# Mutating a minibinder against a plasmid stabilization system protein

The target is a plasmid stabilization system protein from Cyanobacteriota.

Target sequence: MTYRVDLSSVAKAEADAAFLSFSQYTTPEQAQRWYQGLIKAISTLGKMPRRCPIARENAFFSQEIRQLLYGKGQHTYRILFTVLDEQHIPTVRILHIRNAAQQTLGESEDKPQP

Starting binder sequence: QNDYNMSAKDLKEVIKDLKEEGIDVTIKKLKGGRMRVTWFVRSAGKSVTMIFTLQEFYKWLYERGGDAEELIEFLLSQ

Predicted structure:
Amino acid sequence: MTYRVDLSSVAKAEADAAFLSFSQYTTPEQAQRWYQGLIKAISTLGKMPRRCPIARENAFFSQEIRQLLYGKGQHTYRILFTVLDEQHIPTVRILHIRNAAQQTLGESEDKPQP
Amino acid sequence: QNDYNMSAKDLKEVIKDLKEEGIDVTIKKLKGGRMRVTWFVRSAGKSVTMIFTLQEFYKWLYERGGDAEELIEFLLSQ
Repeated sequence: MTYRVDLSSVAKAEADAAFLSFSQYTTPEQAQRWYQGLIKAISTLGKMPRRCPIARENAFFSQEIRQLLYGKGQHTYRILFTVLDEQHIPTVRILHIRNAAQQTLGESEDKPQP
Repeated sequence: QNDYNMSAKDLKEVIKDLKEEGIDVTIKKLKGGRMRVTWFVRSAGKSVTMIFTLQEFYKWLYERGGDAEELIEFLLSQ
């Protein structure tokens, strides 16, 4: 089964922020390749999305949250998504794209702590 | 690290999705925690057999499962 992959507005903004952050540490060509790899990784969730493990955020939410990792080192990101089989069009919704060093979503407020 | 673990229910769904993409998957458990996985590509009538540990199999699906055409091309090149 092929799923429609749908980015939330929050996830789109987080992808943009991740691109800008990575761009500070590399060439424009490497940054573009990195970003295209992120988009490719997201697109792979249209197939067999349940190959991805349950995310630790699942403990804090009623819906099933899964994760796909993208990147390396300090620029490793967790693509957090849910699979929506009951909808008219089967859908994978991308909820967040967070740096792997960030706290578990739902453990604290979404804003940074001082 | 962890963390290619897949529940039995998730594995059944992944195998069902592969079948819809034209790949029939047969798994036989072997001694020592290994399994024999046979991939049958219906379009070509070709079978490919691989030996995995459970963790190797889950990692393999995690890494390759997102692009059925690339998976088919890989299997047909074997």

Every structure and binding outcome here comes from prediction, and none has been measured.

## 1. Candidate G66Q

The predicted verdict on G66Q is a much weaker binder than the starting design. The binder's Gly66 sits in a loop, just brushing target Thr44, Lys47, Met48 and Arg51. With glutamine there, the binder cannot be placed reliably on the target. Glycine has no side chain and allows unusual backbone angles, so the loop may need its small size or its flexibility. The starting sequence remains the working design.

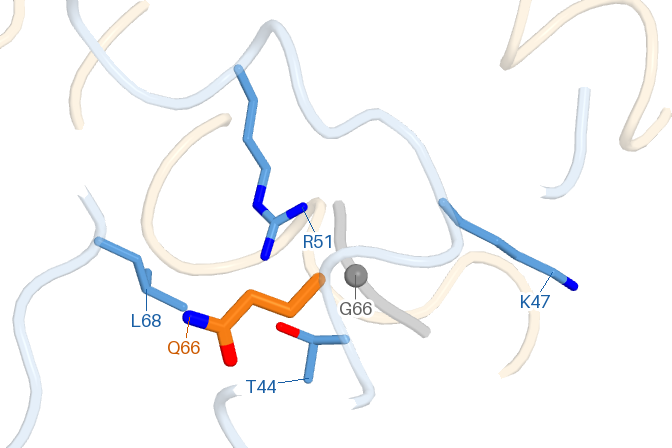
G66Q is shown with target Thr44, Lys47, Arg51 and Leu68, in the colours used for all close-ups: old side chain gray, new side chain orange and target residues blue. These views use one predicted model apiece and draw its polar contacts as dashes; the discussion ignores those that don't recur across predictions.

## 2. Candidate G66H

Following G66H, the binder is expected to hold the target less tightly. Histidine rests against target Thr44, Lys47 and Arg51, which glycine only grazes, but binder Glu21 stops packing against Lys47. The ring may gain its contacts at the expense of the surrounding fit, and the mutation is dropped.

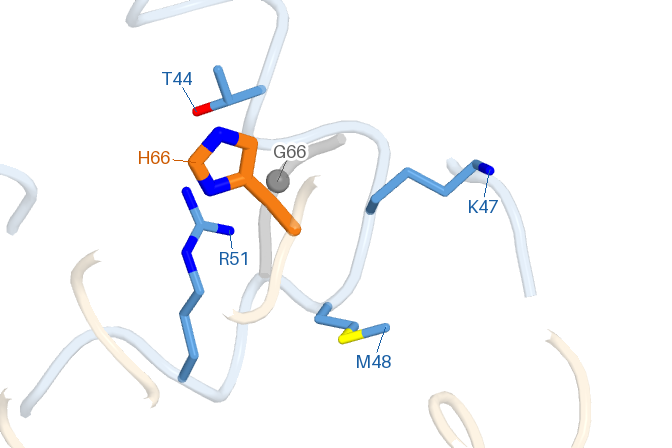
G66H is shown with target Thr44, Lys47, Met48 and Arg51.

## 3. Candidate D17L

D17L appears to impair predicted binding severely. Asp17, in the binder's first helix, lies against target Met48. Leucine might seem a natural partner for methionine, yet this candidate yields no dependable model of the complex. The site may need a polar group as well as nonpolar contact. The working design keeps Asp17.

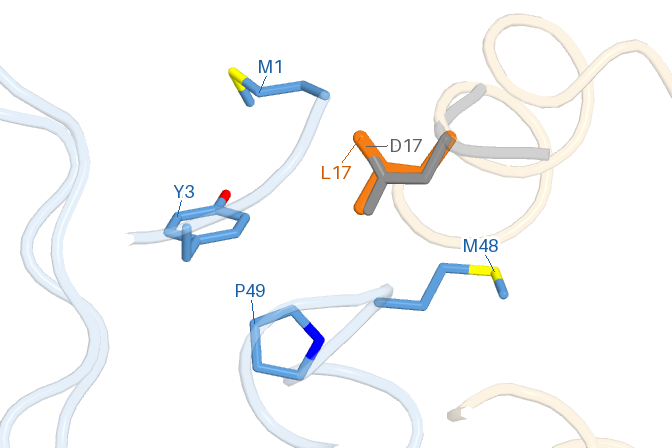
D17L is shown with target Met1, Tyr3, Met48 and Pro49.

## 4. Candidate E13I

Modelling E13I suggests far better binding to the target. At this position in the binder's first helix, glutamate and isoleucine both lean on target Arg50. The glutamate shows no salt bridge to it, despite their opposite charges. Arginine also has a hydrocarbon stretch below its charged tip, and isoleucine probably suits that surface better. E13I enters the working design.

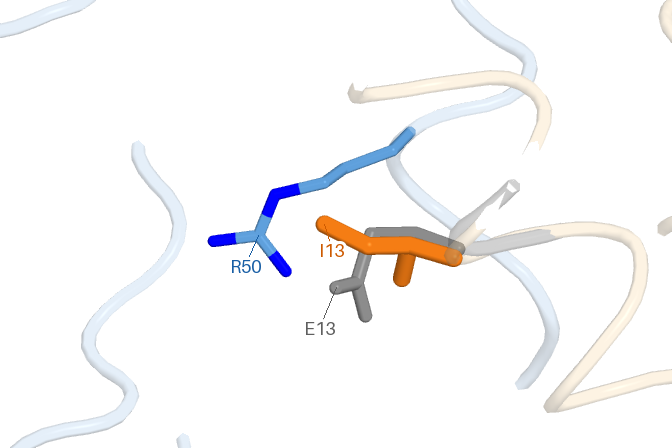
E13I is shown with target Arg50.

## 5. Candidate D17E

Should D17E be adopted, the target is predicted to be held more tightly. In the working design, binder Asp17 touches target Met48 and hydrogen-bonds to the backbone of target Met1. Glutamate keeps the Met48 contact and trades the Met1 bond for one to target Tyr3, against which it also packs. One extra methylene seems to bring the same acidic group to a better partner. D17E is carried forward.

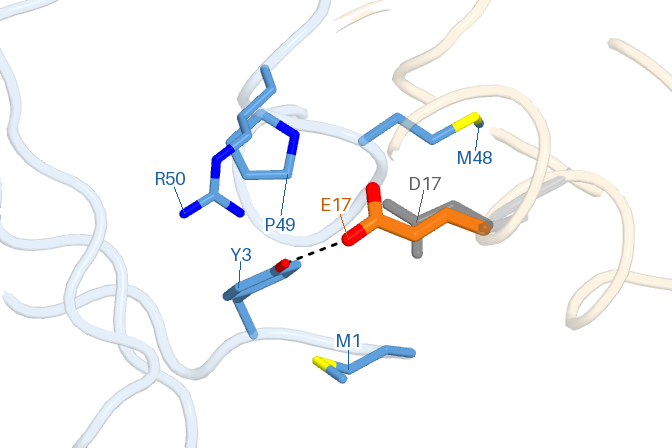
D17E is shown with target Met1, Tyr3, Met48, Pro49 and Arg50.

## 6. Candidate A68I

For A68I, the computed verdict is a roughly equivalent binder. Ala68, in the binder's third helix, has no lasting contact with the target, whereas isoleucine reaches target Lys47. Meanwhile, binder Val14 loses its packing with target Met48, as does binder Glu20 with target Met1. The gain and losses may cancel, and Ala68 stays.

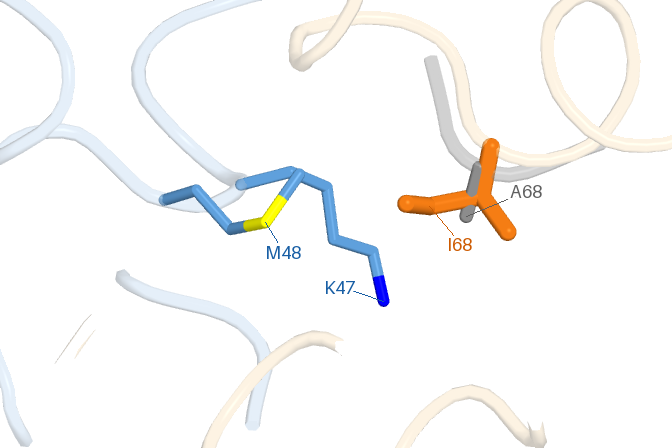
A68I is shown with target Lys47 and Met48.

## 7. Candidate E17F, G65W, G66W

Following E17F, G65W and G66W together, the binder is predicted to bind far less tightly. Phenylalanine cannot make the hydrogen bond from binder Glu17 to target Tyr3. The tryptophans replace loop glycines that between them skim target Thr44, Lys47, Met48 and Arg51. No trustworthy bound arrangement emerges. Crowding and the missing bond are both plausible causes, but no single mutation can be blamed, and none is kept.

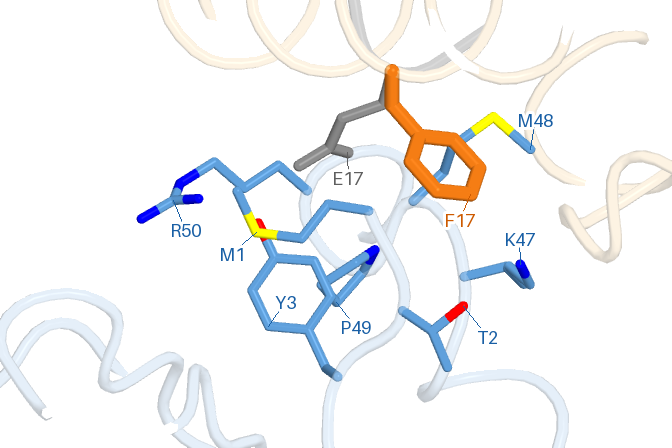
E17F is shown with target Met1, Thr2, Tyr3, Lys47, Met48, Pro49 and Arg50, with the candidate laid onto the earlier design's pose.

## 8. Candidate M35V

M35V appears to have little effect on predicted binding. The position lies in the binder's second strand, where neither methionine nor valine steadily engages the target. That probably explains why a shorter, branched side chain matters so little. The working design is unchanged.

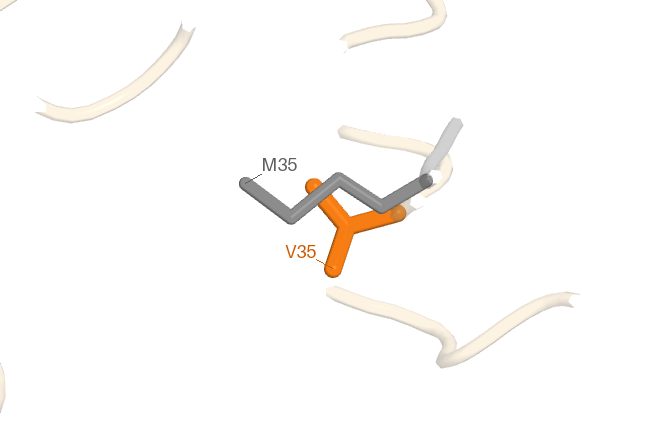
M35V is shown, with no target residue near enough to draw.

## 9. Candidate I13W

Modelling I13W suggests poorer binding. Like the binder's Ile13, tryptophan lies against target Arg50, so the contacts alone do not explain the decline. A compact aliphatic side chain may fit here better than a broad aromatic ring. Ile13 is retained.

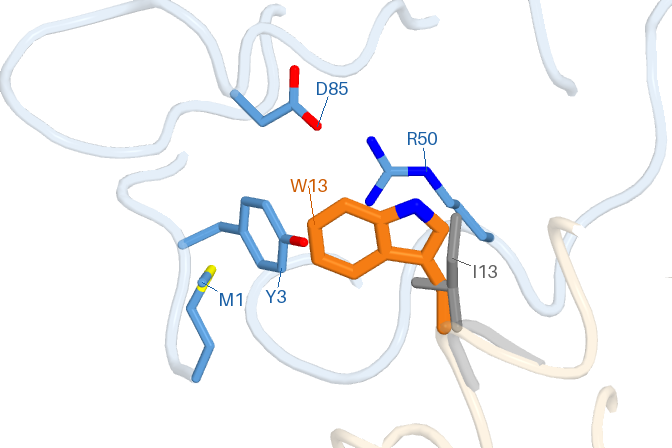
I13W is shown with target Met1, Tyr3, Arg50 and Asp85.

## 10. Candidate Q1K

Should Q1K be adopted, the target is expected to be held about as tightly as before. Gln1, at the binder's N-terminus, makes only glancing contact with target Gln67 and Leu69, and lysine makes none that persists. There seems to be little to lose at this end of the chain. The mutation is not taken up.

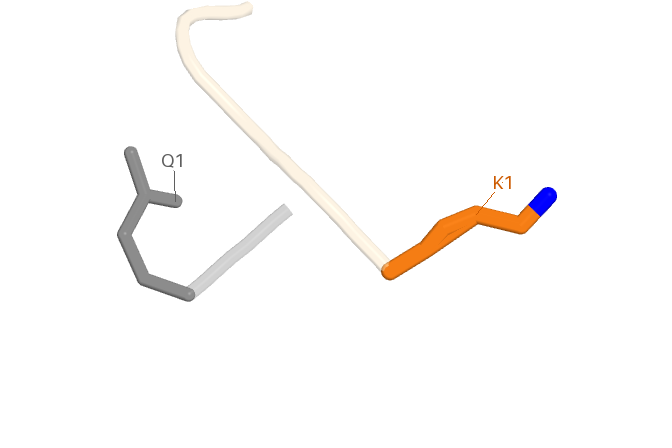
Q1K is shown with the old binder laid onto the new pose and no target residue near enough to draw.

## 11. Candidate Y62D, G65Y, D67S

The predicted verdict on Y62D, G65Y and D67S together is a greatly impaired binder. Tyr62, in the binder's second helix, nestles against target Cys52, Pro53 and Leu68. It hydrogen-bonds to the backbone of target Leu69, while its own backbone bonds to target Arg51. In the binder's following loop, Gly65 lies close to the target and Asp67 forms a salt bridge with target Lys40.

The candidate removes the ring at 62, adds bulk at 65 and takes the charge from 67, and its position on the target becomes uncertain. Any of these changes could contribute, and all are discarded.

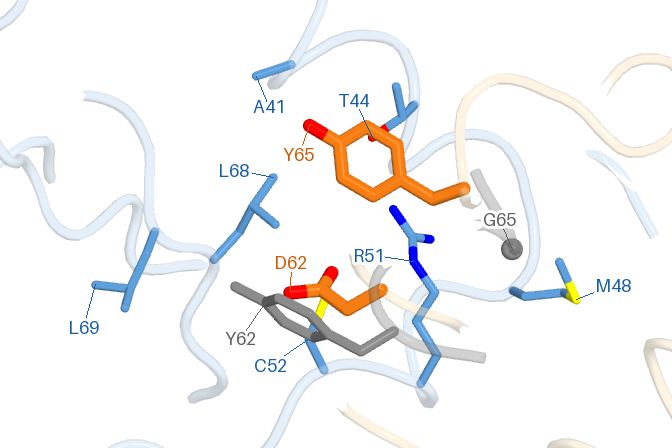
Y62D and G65Y are shown with target Ala41, Thr44, Met48, Arg51, Cys52, Leu68 and Leu69.

## 12. Candidate Y62W

Following Y62W, modelled binding is far weaker. Of the tyrosine's contacts, tryptophan keeps only the packing with target Leu68. The hydrogen bonds to target Arg51 and Leu69 disappear, along with the contacts to Cys52 and Pro53, and binder Val14 loses its packing with target Met48. The larger ring apparently cannot settle where tyrosine does, so Tyr62 stays.

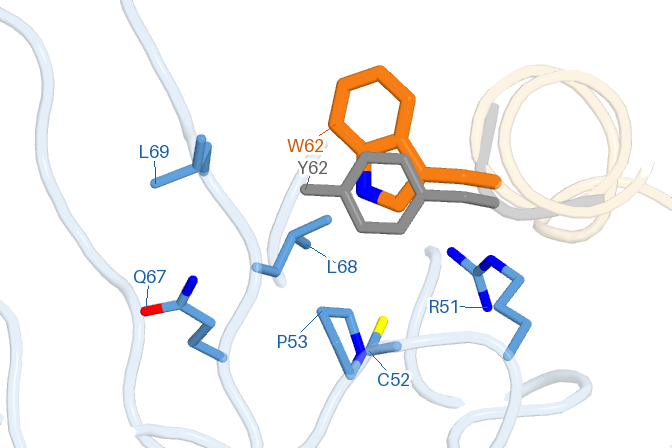
Y62W is shown with target Arg51, Cys52, Pro53, Gln67, Leu68 and Leu69.

## 13. Candidate G66W

G66W alone appears to weaken predicted binding sharply. Tryptophan presses on target Thr44 and Arg51, which binder Gly66 only brushes, and the faint contact with target Lys47 is gone. Glutamine, histidine and tryptophan all fare worse than glycine despite their different chemistry, which points to limited space or a backbone shape that favors glycine. Gly66 remains.

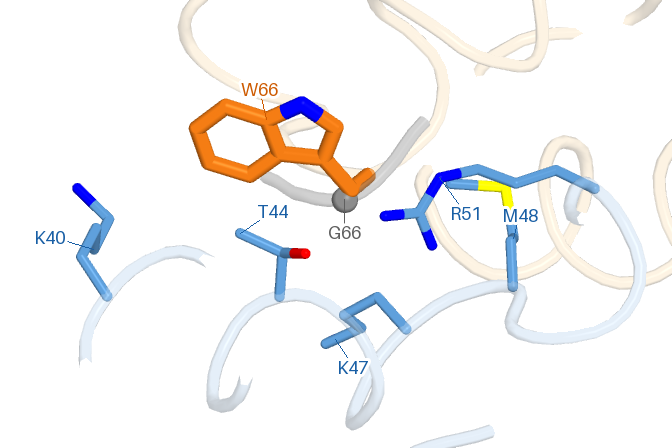
G66W is shown with target Lys40, Thr44, Lys47, Met48 and Arg51.

## 14. Candidate L54V

Modelling L54V suggests essentially unchanged binding. Leu54 shares the binder's second helix with Tyr62 but has no consistent contact with the target, and neither does valine. Trimming this nonpolar side chain seems to leave the interface alone. The working design keeps leucine.

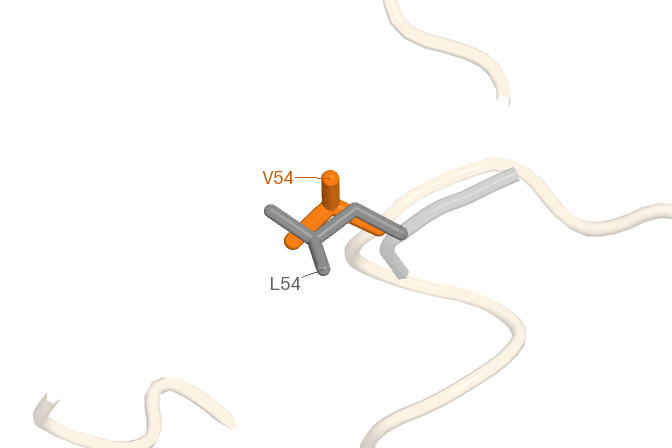
L54V is shown, with no target residue near enough to draw.

## 15. Candidate L54K

Should L54K be adopted, the predicted hold on the target stays about the same. Lysine brings a positive charge to binder position 54 but, like leucine, finds no stable partner on the target. The tolerance probably reflects a position outside the interface, and it does not establish that the binder would fold equally well. Leu54 stays again.

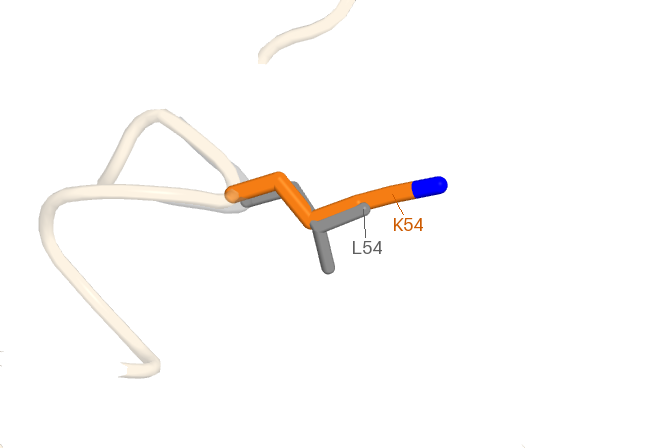
L54K is shown, with no target residue near enough to draw.

## 16. Candidate E21D, T49S, W60F

For E21D, T49S and W60F together, the computed verdict is an improved binder. Glu21, in the binder's first helix, lies against target Lys47 and forms a salt bridge with it. The shorter aspartate keeps the bridge, gives up the packing and adds a hydrogen bond to the backbone of target Met1. Binder Glu20 stops packing against Met1.

Binder positions 49, in the third strand, and 60, in the second helix, make no sustained target contact before or after. E21D is therefore the most visible change, but no candidate isolates its effect. All three mutations join the working design.

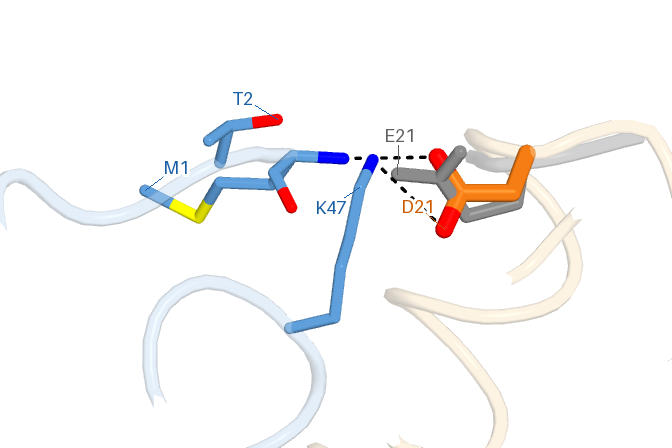
E21D is shown with target Met1, Thr2 and Lys47.

## 17. Candidate Y62F

Following Y62F, the binder is expected to bind far less tightly. Phenylalanine preserves the packing with target Cys52, Pro53 and Leu68, and its backbone still bonds to target Arg51. It lacks only tyrosine's hydroxyl, and the hydrogen bond to the backbone of target Leu69 is lost. So large an effect from so small a change suggests that this bond is a key anchor. Tyr62 is kept.

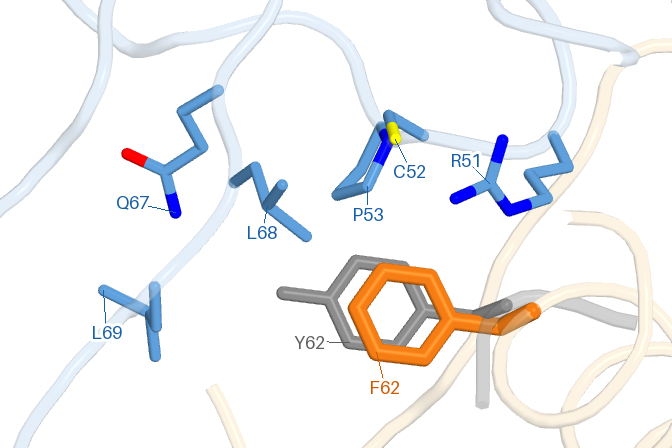
Y62F is shown with target Arg51, Cys52, Pro53, Gln67, Leu68 and Leu69.

## 18. Candidate I13F, L61Y, G65Y

Together, I13F, L61Y and G65Y appear to impair predicted binding greatly. Binder Ile13 rests on target Arg50. Leu61 in the binder's second helix and Gly65 in its loop lightly touch target Met48 and Arg51, and Gly65 also grazes target Lys47. With aromatic rings at all three positions, no convincing complex is found. The added bulk may hold the surfaces apart, though the individual effects cannot be separated. The working design stands.

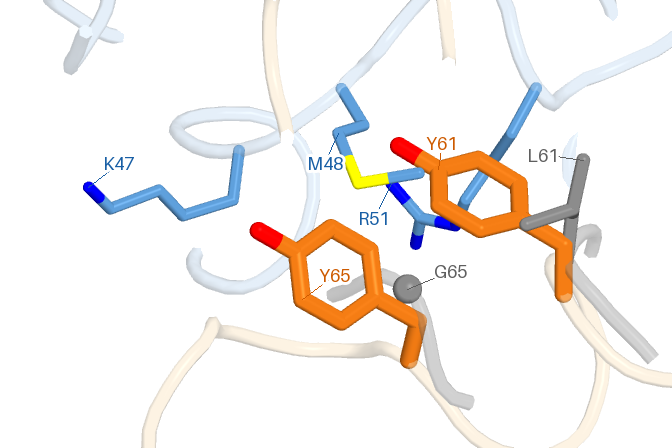
G65Y and L61Y are shown with target Lys47, Met48 and Arg51, with the candidate laid onto the earlier design's pose.

## The final design

The best design overall is candidate 16, which carries E13I, D17E, E21D, T49S and W60F. It is predicted to bind far better than the starting design, and its interface is modelled with confidence.

Final binder sequence: QNDYNMSAKDLKIVIKELKEDGIDVTIKKLKGGRMRVTWFVRSAGKSVSMIFTLQEFYKFLYERGGDAEELIEFLLSQ

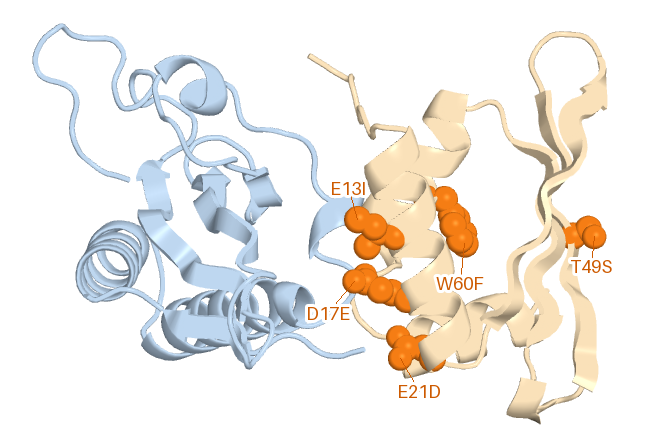
The whole final complex is shown with the target in pale blue, the binder in pale orange and the side chains that differ from the start as orange spheres.

## What this target wants from a binder

The predictions favor an interface carried by the binder's first helix and Tyr62. Tyrosine offers both a ring that fits against target Cys52, Pro53 and Leu68 and a hydroxyl that reaches the backbone of Leu69. Neither phenylalanine nor tryptophan substitutes for it.

Along the first helix, they favor compact, nonpolar isoleucine at 13 against target Arg50, and glutamate at 17, long enough to hydrogen-bond to target Tyr3. An acid at 21 pairs with target Lys47, with aspartate supported only as part of a combined change. Other binder residues contribute contacts but are untested by mutation: Asp10 forms a salt bridge with target Arg66, Val14 and Leu18 cover target Met48, and Met6, in the preceding loop, meets target Arg51.

The predictions favor keeping glycine at binder position 66, and more tentatively at 65, which is changed only alongside other residues. They show little to gain from the mutations tried at 1, 35, 54 and 68. What they advise against is tryptophan at 13, a nonpolar residue at 17, the loss of tyrosine at 62, and bulk in the glycine loop, even when that bulk adds contacts.